# Tuning a nanobody against a BON domain

The target is a BON domain-containing protein from Flavobacteriaceae, and the binder is a nanobody.

Target sequence, possibly one domain of the protein: MKQPLIETQDIQQKIKKAFERSAFIDAENIAVAINDHKVILSGKVHSLSEKNQAERVTFNAPGVYVVKNELEVEY

Starting nanobody: EVQLVESGGGLVEAGGSLRLSCVASGLTSSIHVMAWFRQVPGQEREFVSHIIWKGGSTYYADSVKGRFTISRDNAKNAMYLQMNELKPDDTAVYYCAATSSNVFSRSENDPNLFWGQGTQVTVSS

Folding the sequences together gives this model.
Amino acid sequence: MKQPLIETQDIQQKIKKAFERSAFIDAENIAVAINDHKVILSGKVHSLSEKNQAERVTFNAPGVYVVKNELEVEY
Amino acid sequence: EVQLVESGGGLVEAGGSLRLSCVASGLTSSIHVMAWFRQVPGQEREFVSHIIWKGGSTYYADSVKGRFTISRDNAKNAMYLQMNELKPDDTAVYYCAATSSNVFSRSENDPNLFWGQGTQVTVSS
Repeated sequence: MKQPLIETQDIQQKIKKAFERSAFIDAENIAVAINDHKVILSGKVHSLSEKNQAERVTFNAPGVYVVKNELEVEY
Repeated sequence: EVQLVESGGGLVEAGGSLRLSCVASGLTSSIHVMAWFRQVPGQEREFVSHIIWKGGSTYYADSVKGRFTISRDNAKNAMYLQMNELKPDDTAVYYCAATSSNVFSRSENDPNLFWGQGTQVTVSS
């Protein structure tokens, strides 16, 4: 049985909680913009590992189909 | 509670420039992101650009990248949008928005988003 459609507010809440739970992501300089099922990550992170983890966390949220990862690594 | 007031809109010929301003007041210490949206009557508000308040990182919609520049002045609690190489398609009411959340929705009325009243930009051919 296919899952029901997930509303944008549900996606927003799931991503917010996932970022709050990740010890490796410093979200203070990250913005996550949601347009329907597309999510844009922007801002600055401290490593390529952190950039990749932010993308993985976002894709794991139910209802996210596309992630545009515009995070910049600031070493 | 945050209040936002836009200014700087007007009529300009294609190829021209305008600079929009947005001044925030009230409980501004909680602002995480400020953004510009625009709206043509009968259409949904379209994301234009945002700036992460603390670090100053910026992001632009593809339709304006290279032509528009968002900036901020923390001392004045002000955000700006420098709009260059304006096209008739840029005609819209431009809205300033602010949120205390690092996650926000561009397609729905996010209860953590605060909006200004808008400023009209008209680009003539």

Residues are numbered sequentially along each chain, not by an antibody scheme. Every structure here, and every gain, loss or tie, is a computed estimate rather than a measurement.

In the starting design, CDR3 runs alongside a target strand, pairing its backbone with the target's Val32 and Ile34. Binder Val103 reaches between this strand and a helix, where binder Asp110 hydrogen-bonds to target Gln12. CDR1 and CDR2 meet the target from Glu28 to Ala31, with CDR2 extending across the neighboring strands. Each mutant is made from, and compared with, the best design so far, called the baseline.

## 1. G55S and R106E

Binder Gly55, in CDR2, grazes target Asn29. Arg106, in CDR3, rests against target Ala33 and shares a backbone hydrogen bond with Ile34.

The mutant ranks level with the baseline and is not kept. Ser55 is just as peripheral, while Glu106 preserves the backbone bond and extends to target Asn35. The tolerated charge reversal suggests that arginine's charge contributes little.

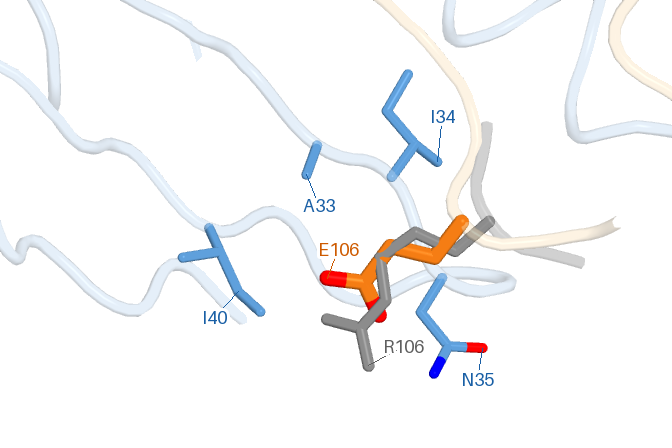
R106E beside target Ala33, Ile34 and Asn35, with the old side chain gray, the new one orange and target residues blue. In every panel, a dashed line is a polar contact in that particular model; the discussion ignores those that don't recur across predictions.

## 2. R106K

This change keeps the positive charge at binder position 106, where arginine lies against target Ala33.

The calculation has no real preference, so arginine stays. Lysine makes the same contacts as glutamate did, consistent with a position indifferent to the sign of its charge.

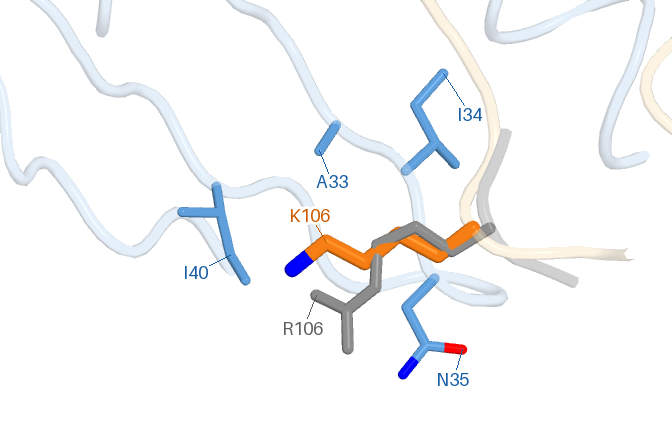
R106K with target Ala33, Ile34, Asn35 and Ile40.

## 3. V103A and S105P

Binder Val103 nestles among target Gln12, Ile15, Lys16, Val32 and Ile34, its backbone hydrogen-bonding to Gln12. Ser105 hydrogen-bonds to the backbone of target Ile34.

The pair is strongly disfavored, and the mutant cannot be placed reliably on the target. Alanine probably underfills the pocket, while proline removes a hydroxyl and constrains the loop. Either could be responsible.

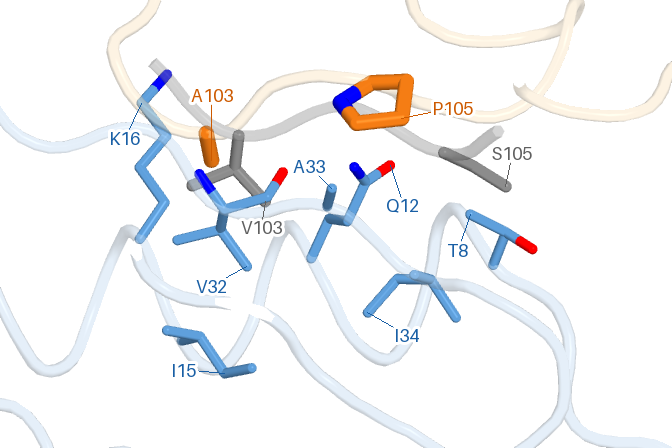
V103A and S105P near target Gln12, Ile15, Lys16, Val32 and Ile34.

## 4. N102Q and F104P

Both binder residues pair with the target strand through their backbones, Asn102 with Val32 and Phe104 with Val32 and Ile34. Phe104 also covers target Ala33.

This mutant ranks far lower, with no dependable binding geometry. Proline lacks the amide hydrogen used in strand pairing, making it the likelier cause, although glutamine is not tested alone.

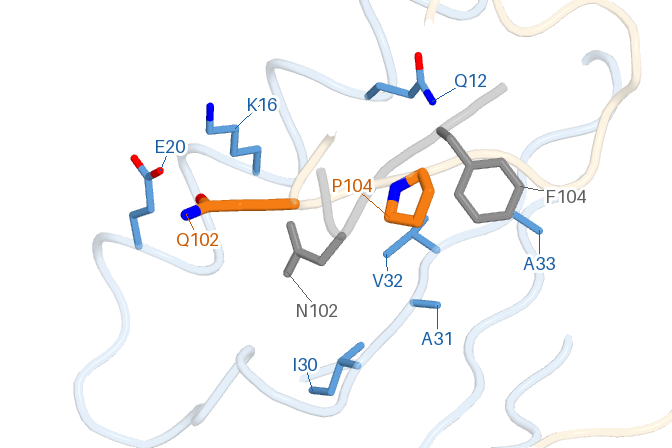
N102Q and F104P with target Lys16, Glu20, Ala31, Val32 and Ala33.

## 5. V103Y and F104V

Here the binder's valine between the target helix and strand becomes aromatic, and its aromatic residue over target Ala33 becomes valine.

Weaker binding is predicted, and the docking is again uncertain. Tyrosine may be too large for the pocket, but a cost from shrinking residue 104 cannot be excluded.

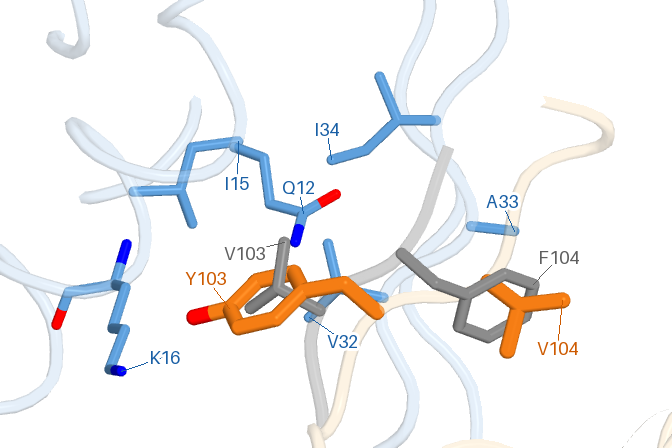
V103Y and F104V among target Gln12, Ile15, Lys16, Val32, Ala33 and Ile34.

## 6. Y59L and R106I

Binder Tyr59, in CDR2, lies across target Ile40, Ser42 and Glu70 and hydrogen-bonds to Lys68. Arg106 sits by target Ala33 and Ile34.

The calculation favors this mutant, which becomes the baseline. Leu59 retains only target Ser42 and Glu70. Ile106 keeps the backbone bond and leans against target Asn35, while binder Ser107 gains contact with Asn35 and a hydrogen bond to the Asp36 backbone. Beta-branched isoleucine suits an extended chain and may steady this end of the pairing, though the two changes cannot be credited separately.

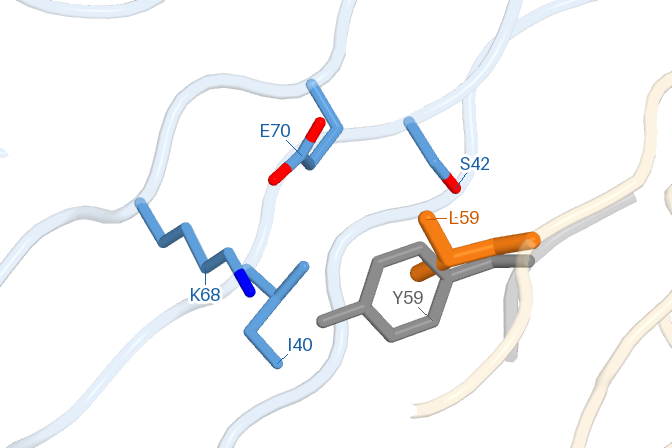
Y59L facing target Ile40, Ser42, Lys68 and Glu70.

## 7. D110V

Binder Asp110, in CDR3, hydrogen-bonds to Gln12 on the target helix.

With valine there, the design ranks lower and is set aside. The new side chain only skims target Thr8, Gln9 and Gln12, and binder Glu108 loses its hold on Gln9. A nonpolar group cannot replace the hydrogen bond, which plausibly explains the decline.

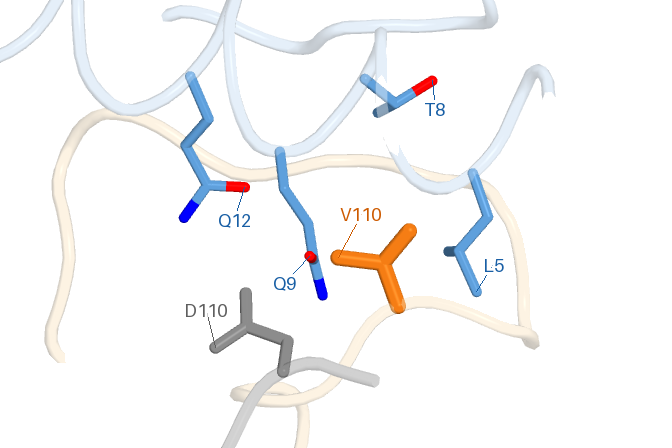
D110V near target Thr8, Gln9 and Gln12, with the old binder laid onto the new pose.

## 8. N102F

Binder Asn102 engages the target through its backbone bond to Val32, with little contribution from its side chain.

The mutant is predicted to bind more tightly and becomes the baseline. Phe102 preserves that bond and settles against Lys16, Phe19 and Glu20 of the target helix and Ala27 of the following loop. Its ring probably buries previously unused surface, including the nonpolar stems of the charged residues.

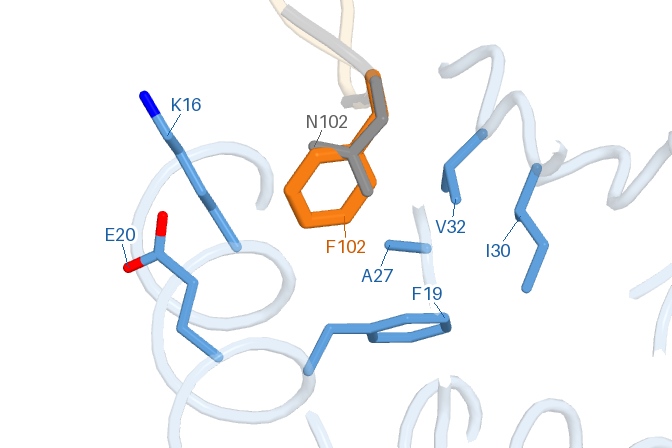
N102F with target Lys16, Phe19, Glu20, Ala27 and Val32.

## 9. H32L and S101G

Binder His32, in CDR1, rests against target Glu28 and hydrogen-bonds to the Ile30 backbone. Ser101, in CDR3, only brushes target Gln12 and Lys16.

The ranking falls sharply, and neither change is kept. Leu32 loses the hydrogen bond and scarcely reaches Glu28, while Gly101 makes no lasting contact. The missing bond is a plausible cause, but glycine may also loosen CDR3.

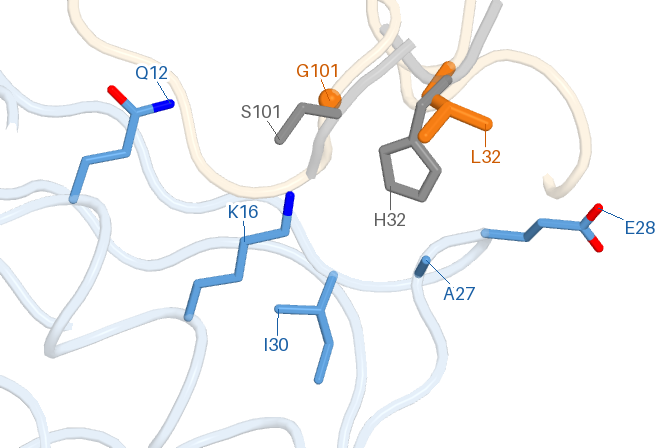
H32L and S101G with target Gln12, Lys16, Glu28 and Ile30.

## 10. I52L

Binder Ile52, in CDR2, covers target Asn29, Ile30 and Ala31 at the start of the strand.

The outcome is a tie, and isoleucine remains. Leucine covers the same residues, suggesting that a similar nonpolar volume serves regardless of where it branches.

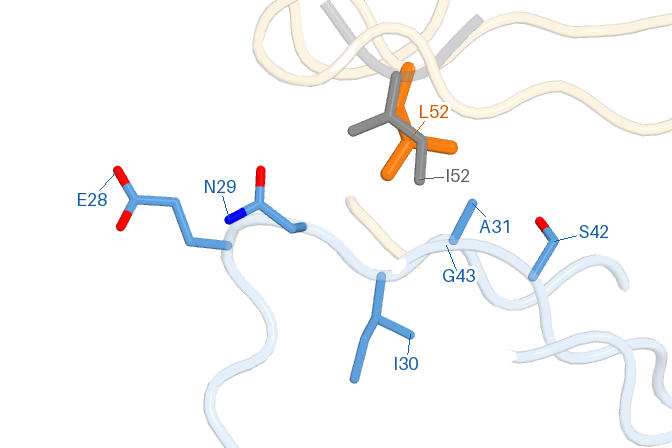
I52L against target Asn29, Ile30 and Ala31.

## 11. F104I

Binder Phe104 touches target Val32 and Ala33 while its backbone pairs with the strand.

Predicted binding is essentially unchanged, so the baseline stands. Ile104 keeps the backbone bonds and the Ala33 contact, with small gains and losses elsewhere. The aromatic ring appears dispensable when the pairing survives.

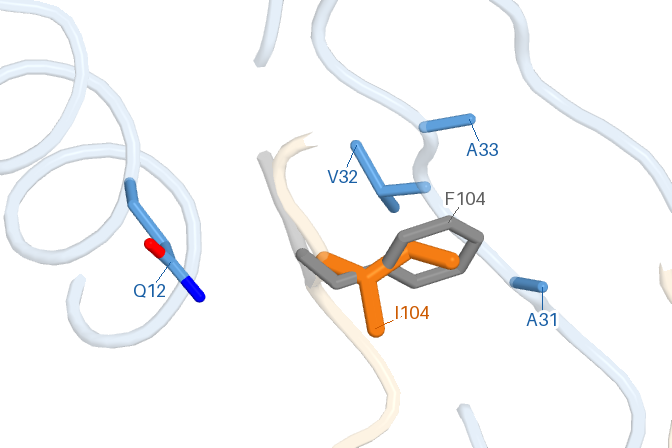
F104I beside target Ala31, Val32 and Ala33.

## 12. I52V and D110Q

These changes shorten binder Ile52, which spans target Asn29 to Ala31, and replace Asp110, the partner of target Gln12, with a longer, neutral residue.

The calculation disfavors the combination. Val52 reaches only Asn29. Gln110 still bonds to Gln12, but the hydrogen bonds from binder Val103 to Gln12 and from Ser107 to the target's Asp36 backbone disappear. Reduced coverage, a disturbed CDR3 or both could be responsible.

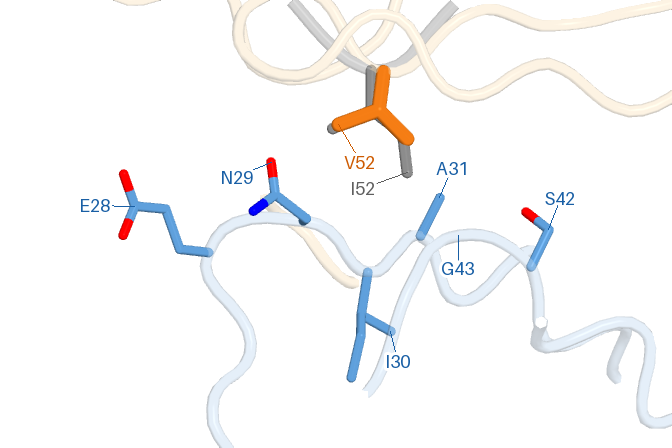
I52V near target Asn29, Ile30 and Ala31.

## 13. V103L

Binder Val103 now contacts target Gln12, Lys16, Val32 and Ile34. Leucine is larger by one carbon.

Even this modest change ranks lower. Leu103 keeps those neighbors and reaches target Ile15, but its backbone no longer bonds to Gln12. The pocket seems to fit valine closely enough that extra bulk shifts the loop.

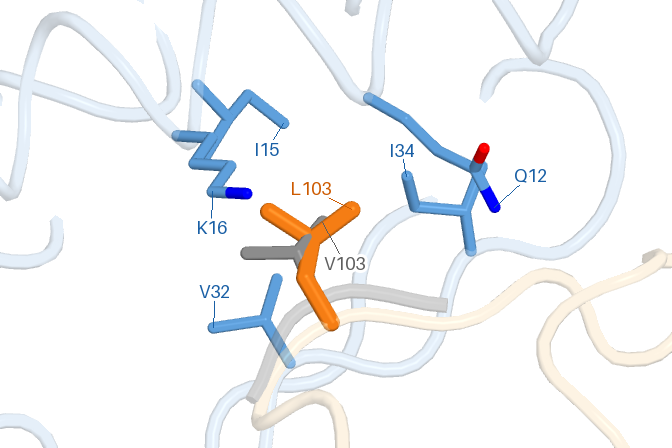
V103L among target Gln12, Ile15, Lys16, Val32 and Ile34.

## 14. I52M and F102V

Binder Ile52 covers target Asn29 to Ala31, and Phe102 lies against target Lys16, Phe19, Glu20 and Ala27.

This mutant is predicted to bind more weakly and is dropped. Met52 maintains its coverage, but Val102 keeps only Ala27 and the backbone bond. Binder Lys54 also loses its salt bridge to target Glu28. Withdrawal from the helix is a likely cost, although methionine may contribute.

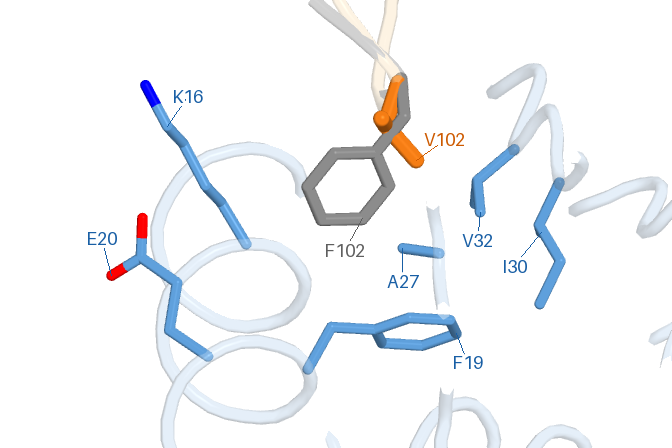
F102V with target Lys16, Phe19, Glu20 and Ala27.

## 15. F102Y and F104Y

A hydroxyl is added to binder Phe102, against the target helix, and to Phe104, over target Val32 and Ala33.

The mutant ranks about the same and is not adopted. Both tyrosines keep their backbone bonds. Tyr102 retains target Phe19 and Ala27 but loses Lys16 and Glu20, while binder Ser101 gains a hydrogen bond to Lys16. These shifts may offset each other.

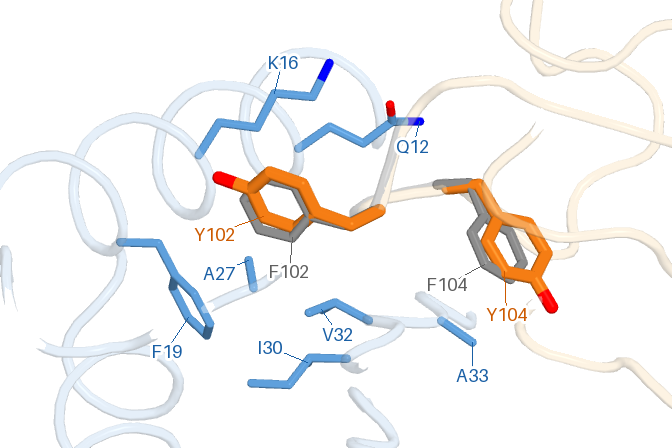
F102Y and F104Y with target Lys16, Phe19, Ala27, Val32 and Ala33.

## 16. V103R

Arginine replaces binder Val103 in the pocket formed by target Gln12, Lys16, Val32 and Ile34.

The change is heavily disfavored, and no trustworthy complex emerges. A long, positive side chain probably cannot fit this largely nonpolar space, especially beside Lys16.

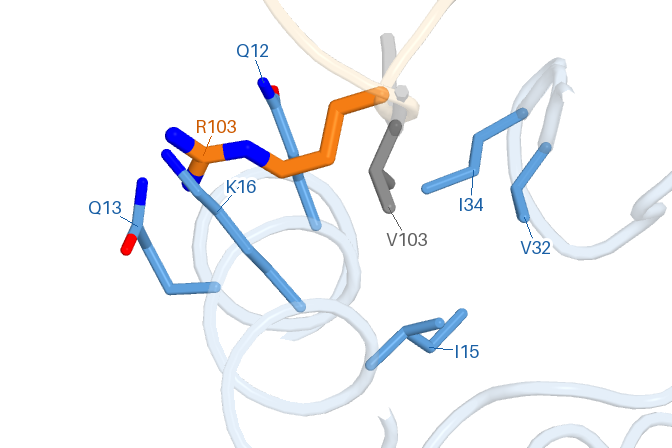
V103R near target Gln12, Ile15, Lys16, Val32 and Ile34, with the mutant laid onto the earlier design's pose.

## 17. I52G

This change removes the binder side chain covering target Asn29, Ile30 and Ala31.

The mutant ranks far below the baseline. Gly52 makes no persistent contact, and a new contact between binder His50 and target Ala31 does not compensate. Lost packing is the likely reason, perhaps compounded by a more flexible CDR2.

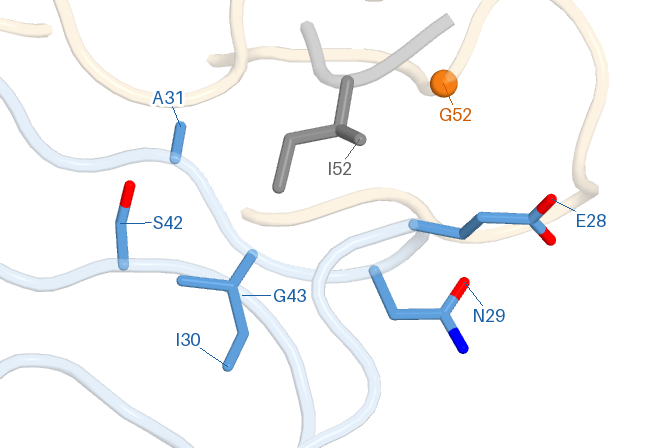
I52G with target Asn29, Ile30 and Ala31.

## The resulting design

The best design is mutant 8, which carries Y59L, N102F and R106I. It ranks far higher than the start, and its interface is predicted with confidence.

Final sequence: EVQLVESGGGLVEAGGSLRLSCVASGLTSSIHVMAWFRQVPGQEREFVSHIIWKGGSTLYADSVKGRFTISRDNAKNAMYLQMNELKPDDTAVYYCAATSSFVFSISENDPNLFWGQGTQVTVSS

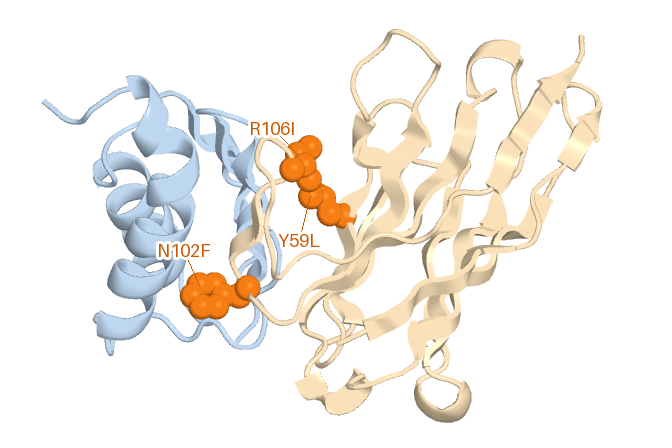
The final complex, with the target pale blue, the binder pale orange and side chains that differ from the start shown as orange spheres.

## What this target wants from a binder

The predictions favor a CDR3 whose backbone, at positions 102, 104 and 106, pairs with target Val32 and Ile34. Binder position 102 benefits from an aromatic ring against target Phe19 and Ala27. Position 103 prefers valine between helix and strand, and even leucine is disfavored there. Position 104 tolerates phenylalanine, isoleucine or tyrosine. Position 106 accepts either charge, but the best design has isoleucine, introduced together with Leu59.

Around this core, the calculation favors isoleucine or leucine at binder position 52, covering target Asn29 to Ala31, and aspartate at 110, bonding to target Gln12. Binder His32 and Lys54, both beside target Glu28, are worth retaining, though neither is tested alone.

The changes to avoid, on these predictions, are bulk or positive charge at binder position 103, loss of the side chain at 52 and a nonpolar residue at 110. Proline within the paired stretch is also suspect, although it appears only alongside other changes.